A binder at this site on the cupin type-2 domain-containing protein had to reconcile several kinds of chemistry. Strand backbone offered hydrogen bonds, prolines, valines and aromatic rings offered nonpolar surface, and charges of both signs lay among them.

Target sequence: MFGQTFSTLLITTTIPLSFCISLKSPQVRRIDLQRHNISVPGFEAVQVRVDFDGGAFAPKHKHYGEEVIYVLEGALEYELDGQAPVTVQAGGVLFIPAGVPHSARNMRDSLSSELATYIVENDKPLVEPVN

Starting binder: NEQREREIKIIGTISWFAQNGMSEIKRKVKDPKLIRRMMKELIKEYEGIGRKLLSKESVEELMEILKEDLEDILNQ

Co-folded model of the target and the binder:
């Protein structure tokens, strides 16, 4: 077995390695829907559909404004700094205050999806990493 | 295995922020001739980060993901 395997060992074991299971990493995909300046100068409304493969996650980040979430399909676990994790099912909603660091994860084996609506400063990045 | 799980997490983190960066470029850059070029430059920066943190095989996987993301965002 030299990096790639398909023989008896492949069949009968938990196959480690560089045995090079070709399963793709779970992805998070963002689909930009719309963006508009709003009646408050310097701010914009942004809507994005976010699709989470089973097991995928959005790492901790923040926004320069509020995020309003509607879960479209499946369920997502959100962790806001200073709060216990909360799971939101399809049809459920979540409000994330401006500047609050948060992460999201699909704990299921199948697709989950959210509609994210941001009300944010238009001269700042929509997504900012947080350690 | 533990190394693969760690690398999946790193790939997911890099791809999340690279996607957001490419979407930002498409959203804010007025000259459409520059958008693809700027996205490719951003991918190259994340490739550099990936090479410091990931095995060769996982960097290749990351690059396939980021190239697919670029085309998906451009086609939105």
């Amino acid at each position: 077995m030299f990096g790639q395997t398909f023989s008896t060992l492949l069949i009968t074991t938990t196959i480690p390695l560089s045995f090079c299971i070709s399963l793709k990493s779970p992805q998070v995909r963002r689909i930009d829907l719309q963006r508009h300046n709003i009646s408050v100068p310097g701010f914009e409304a942004v809507q994005v559909r976010v699709d989470f493969d089973g097991g995928a996650f959005a790492p901790k980040h923040k926004h320069y404004g509020e995020e309003v979430i509607y879960v479209l399909e499946g369920a997502l676990e959100y962790e806001l700094d200073g709060q216990a994790p909360v799971t939101v099912q399809a049809g459920g909603v979540l409000f994330i205050p401006a500047g609050v660091p948060h992460s999201a994860r699909n704990m299921r084996d199948s697709l989950s999806s959210e509609l994210a609506t941001y009300i944010v400063e238009n001269d700042k990045p929509l997504v900012e990493p947080v350690n | 295995n533990e190394q693969r799980e760690r690398e999946i997490k790193i790939i997911g983190t890099i791809s999340w922020f690279a996607q957001n960066g490419m979407s930002e470029i498409k959203r804010k850059v007025k000259d459409p001739k520059l958008i693809r070029r700027m996205m490719k430059e951003l991918i190259k920066e994340y490739e550099g980060i990936g090479r410091k943190l990931l095995s060769k095989e996982s960097v290749e996987e990351l690059m396939e993901i980021l190239k697919e993301d670029l085309e998906d965002i451009l086609n939105q």

Every structure and outcome described here was a prediction, with no experiment behind it. In the starting model, the binder's first helix ran across the site, from target Leu23 past Pro59 to Arg35. Its third helix and C-terminus followed the target segment from Ser25 to Asp32. Each trial made substitutions in the incumbent, the best binder up to that point.

Trial 1 combined Ile65Thr and Glu68Phe, and its predicted binding fell short of the incumbent's. Both lay in the third helix. Threonine still rested against target Gln27, and neither residue at position 68 had a stable partner, so the contacts did not explain the decline.

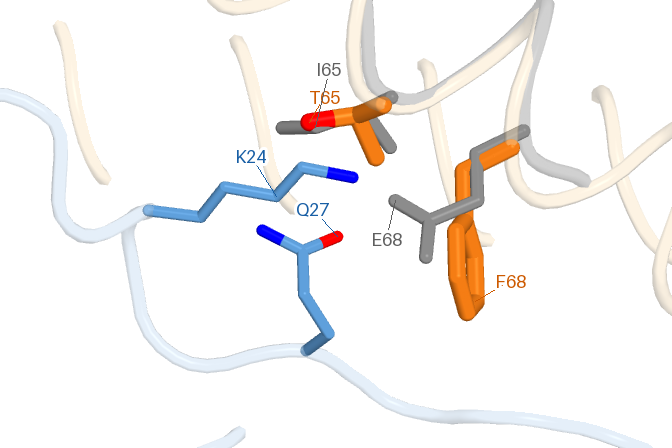
Ile65Thr and Glu68Phe near target Lys24 and Gln27, with old side chains gray, new ones orange and target residues blue. Here and below, any dashes link polar atoms that lie close in one sampled model; a bond that most other predictions lack is treated as absent in the text.

In trial 2, Ile8Met and Glu61Asp seemed to strongly disfavor complex formation in the model. Binder Glu61 had hydrogen-bonded to target Ser25, including its backbone, and aspartate, a methylene shorter, apparently could not reach. The binder shifted: position 8 moved from target Pro26 to Ser25, and binder Lys9 left target Phe57.

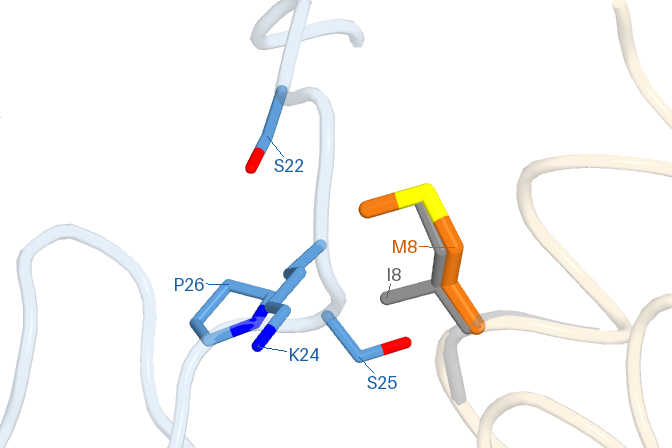
Ile8Met near target Ser25 and Pro26, with the old binder laid onto the new pose.

With Thr13Phe and Glu24Ala in trial 3, the binder's predicted hold was much weaker. Binder Thr13 had sat against target Pro59, whereas Glu24 only grazed a target loop. A phenyl ring may have been too bulky at position 13, but the variant could not be placed reliably enough to tell.

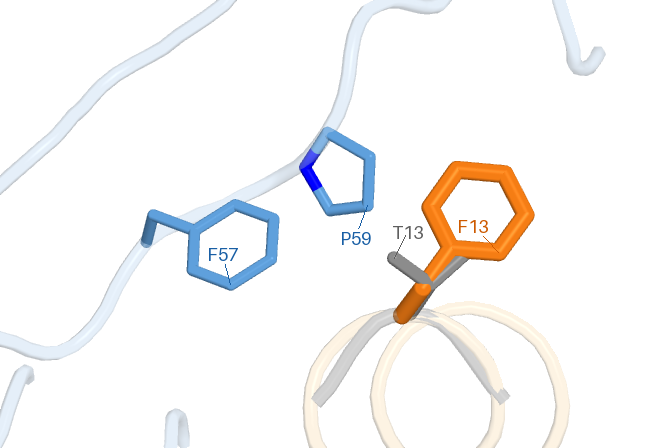
Thr13Phe near target Phe57 and Pro59, with the variant laid onto the earlier pose.

Trial 4, Glu24Met with Glu68Lys, underperformed the incumbent in computed binding. Methionine settled against target Pro125, which glutamate had merely brushed, while binder Lys68 found no lasting partner. The added nonpolar contact brought no net benefit, and the cause of the decline was unclear.

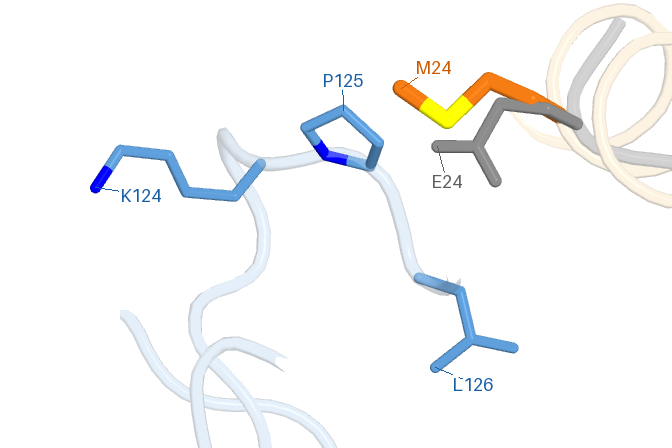
Glu24Met beside target Lys124, Pro125 and Leu126.

Phe17Leu and Gln76Tyr, in trial 5, were predicted to disfavor the complex sharply. Binder Phe17 had spanned target Pro59, His61, Val127 and Pro129, of which leucine kept only Pro129. At the binder's C-terminus, tyrosine still touched target Ile31 but lacked glutamine's hydrogen bonds to the backbone of Arg30 and Asp32. Either loss could have been costly.

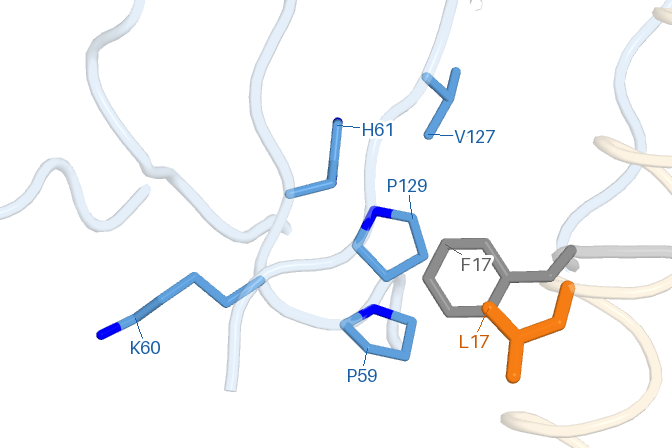
Phe17Leu among target Pro59, His61, Val127 and Pro129.

Trial 6 introduced Trp16Phe and Phe17Met, and the modelled hold was weaker. The smaller ring at position 16 kept target Ala58, Pro59 and His61, exchanging Val28 and Arg30 for Val127. Methionine, like leucine, reached only target Pro129, suggesting that position 17 needed a broad aromatic face to bridge the neighboring loops.

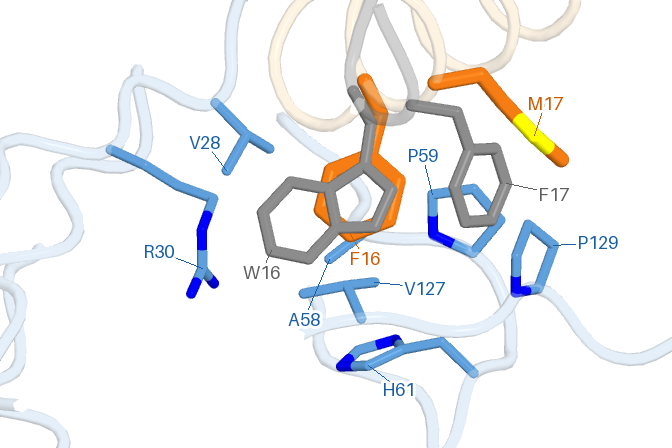
Trp16Phe and Phe17Met with target Val28, Arg30, Pro59, His61, Val127 and Pro129.

In trial 7, the Arg27Tyr and Arg37Lys variant outperformed the incumbent in predicted binding. Binder Arg27 had formed a salt bridge with target Glu44, but also lay against the like-charged Arg35. Tyrosine gave up that bridge and kept the packing, while binder Glu24 gained a salt bridge to target Arg35. Position 37, in the second helix, stayed off the interface, so relief of repulsion was the likelier explanation, though it was not tested alone. Both substitutions were carried forward.

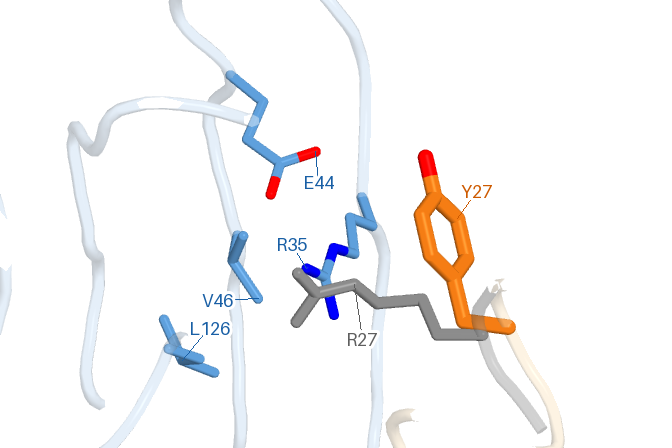
Arg27Tyr near target Arg35 and Glu44.

Relative to this new incumbent, Ile11His and Glu68Gln in trial 8 appeared to disfavor the modelled complex. Histidine made fuller contact with target Ser25, but binder Glu68 had by now formed a salt bridge with target Lys24, which neutral glutamine could not keep. Binder Ile8 also lost contact with target Ser25, and binder Gln76 let go of target Arg30 and Ile31.

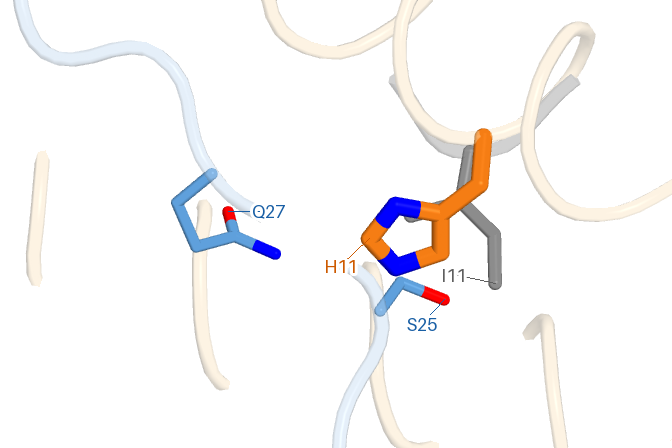
Ile11His beside target Ser25 and Gln27.

Trial 9 made Ile35Arg and Asp69Asn, and the predicted hold was stronger. Neither position, in the second and third helices respectively, engaged the target consistently before or after. An effect on the binder's fold or net charge was possible, but the contacts gave no answer. Both substitutions were kept.

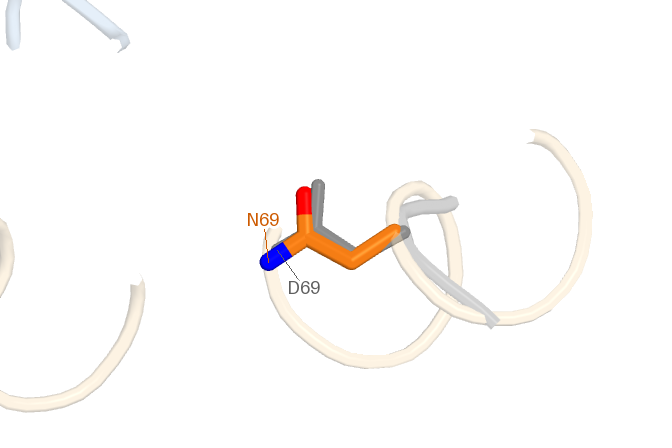
Asp69Asn, with no target residue close enough to draw.

Ser23Ala and Gln76Arg, in trial 10, left computed binding far below the incumbent's. Alanine touched target Arg30 but had no hydroxyl to bond with Asp32. The new arginine retained target Ile31 and the Arg30 backbone, yet lost the Asp32 backbone. Both substitutions thus withdrew hydrogen bonds from the same target residue, plausibly an important anchor.

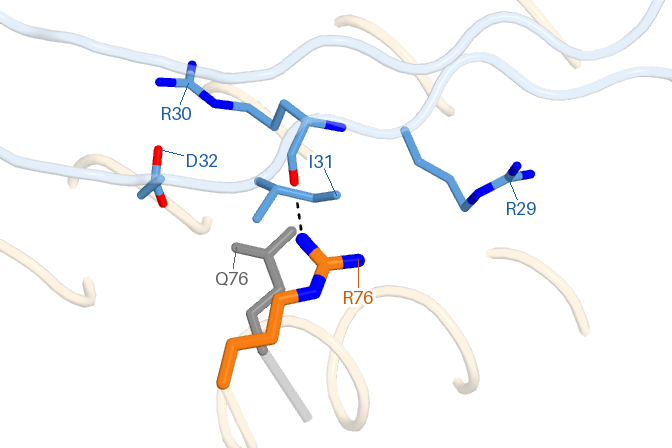
Gln76Arg alongside target Arg30, Ile31 and Asp32.

In trial 11, Glu24Asp and Glu61Thr were predicted to strongly disfavor association. Aspartate preserved the salt bridge with target Arg35. Threonine, however, lost the hydrogen bonds to target Ser25 and lay against Ile21 instead, while binder Arg4 released the backbone of target Leu23. As in trial 2, the pattern suggested that position 61 needed glutamate's reach.

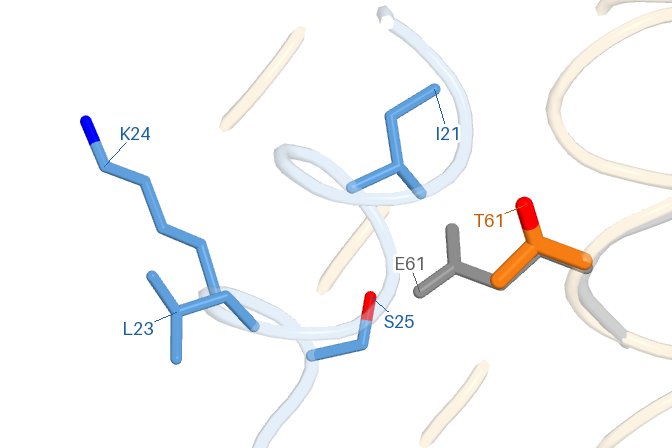
Glu61Thr near target Ile21, Leu23 and Ser25.

With Glu24Arg and Tyr27Arg in trial 12, the modelled hold weakened. The salt bridge from position 24 to target Arg35 disappeared, and position 27 again put a positive charge beside that arginine. Both changes probably made the local electrostatics less favorable.

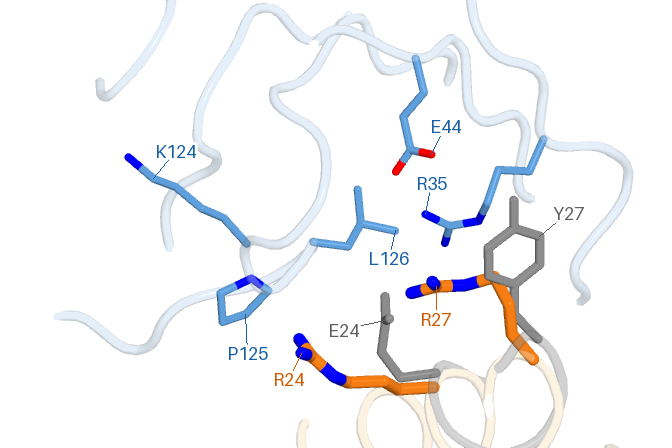
Tyr27Arg and Glu24Arg near target Arg35, Glu44, Lys124 and Pro125.

Trial 13 paired Glu24Gln with Gln76Tyr, and predicted binding trailed the incumbent's by a wide margin. Uncharged Gln24 only skimmed target Arg35, and the terminal tyrosine again made no backbone hydrogen bonds. The binder also shifted, drawing its Phe17 away from target His61. Every variant replacing Gln76 had fared very poorly, although always with a second substitution present.

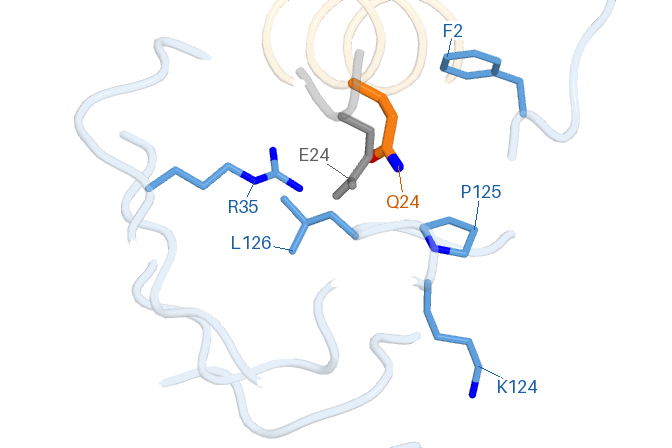
Glu24Gln near target Arg35, Lys124, Pro125 and Leu126.

Trp16Thr and Phe17Met, in trial 14, seemed to work heavily against complex formation in the model. Tryptophan had covered target Val28, Arg30, Val50, Ala58, Pro59 and His61. Threonine touched only target Val127, and methionine only Pro129. New contacts from the third helix to target Lys24 evidently did not make up for the missing rings.

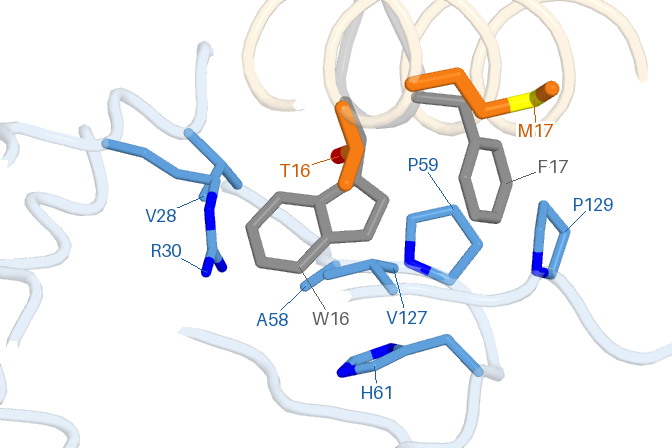
Trp16Thr and Phe17Met with target Val28, Pro59, His61, Val127 and Pro129.

In trial 15, Trp16Thr came with Glu24Phe, and the expected hold was far weaker. Threonine reached only target Pro59, and phenylalanine forfeited the salt bridge to Arg35. Binder Phe17 lost target His61 and binder Asn20 lost target Arg30, hinting that a large residue at position 16 also helped seat its neighbors.

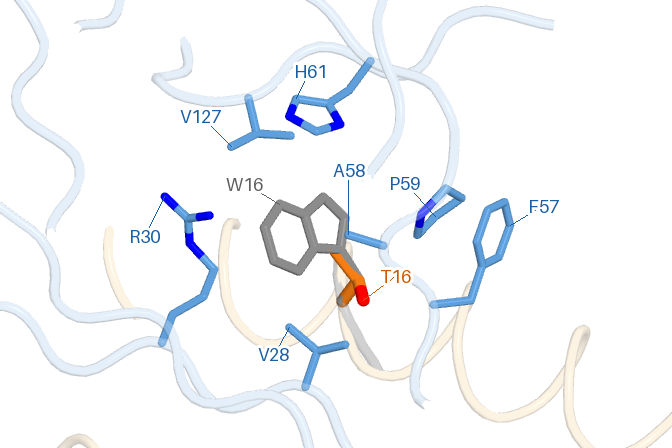
Trp16Thr among target Val28, Arg30, Pro59 and His61.

Trial 16 combined Lys9Tyr and Trp16Phe, and its predicted binding surpassed the incumbent's. Tyrosine lay against target Phe57 as lysine had, now offering one aromatic ring to another. Phenylalanine relinquished target Arg30 and Val50 but retained Val28, Ala58, Pro59 and His61. The smaller ring therefore seemed adequate with binder Phe17 intact, though the gain could not be assigned to either substitution. Both were carried forward.

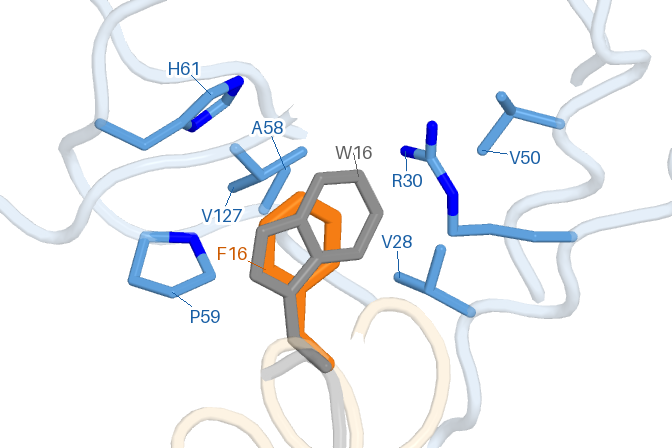
Trp16Phe among target Val28, Val50, Ala58, Pro59 and His61.

In trial 17, the reversions Tyr9Lys and Tyr27Arg were predicted to disfavor the complex greatly. Lysine still touched target Phe57 and arginine still touched target Arg35. With the partners unchanged, the loss presumably reflected their chemistry: an aromatic pairing was gone and like charges were adjacent again.

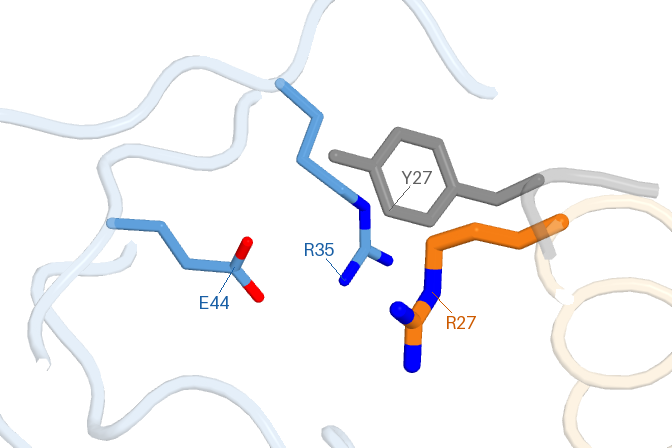
Tyr27Arg beside target Arg35 and Glu44.

The best design overall came from trial 16 and carried Lys9Tyr, Trp16Phe, Arg27Tyr, Ile35Arg, Arg37Lys and Asp69Asn. It was predicted to bind far better than the starting binder, and its interface was modelled with confidence.

Final binder: NEQREREIYIIGTISFFAQNGMSEIKYKVKDPKLRRKMMKELIKEYEGIGRKLLSKESVEELMEILKENLEDILNQ

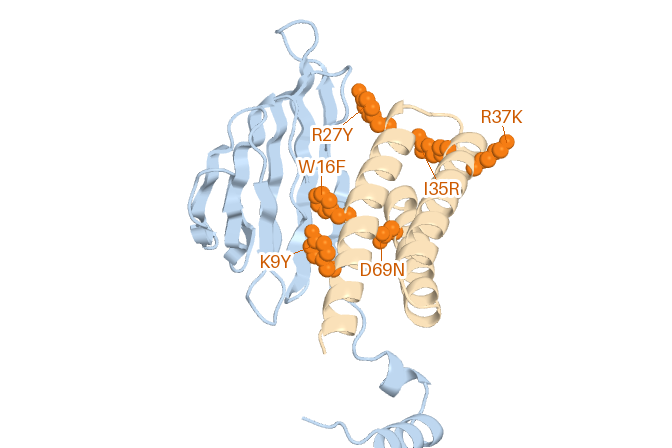
The whole final complex, with the target pale blue, the binder pale orange and side chains that differ from the start as orange spheres.

Taken together, the predictions favored an aromatic face on the binder's first helix. It comprised phenylalanine or tryptophan at position 16 against target Val28, Ala58, Pro59 and His61, phenylalanine at 17 between the target's Pro59 and Pro129 loops, and probably tyrosine at 9 against target Phe57. Beside target Arg35, they favored an acidic residue at 24 and a neutral tyrosine at 27.

Around that face, they favored polar side chains with suitable reach: binder Glu61 for target Ser25, binder Ser23 for target Asp32, binder Gln76 for the backbone of target Arg30 and Asp32, and perhaps binder Glu68 for target Lys24. Binder Arg4, Gln19 and Asn20 also supplied hydrogen bonds but were never varied. Because substitutions came in pairs, each preference remained an inference. On that evidence, the changes to avoid were a bulky ring at 13, a small residue at 16, an aliphatic one at 17, positive charge next to target Arg35, a shorter side chain at 61 and loss of the glutamine amide at 76.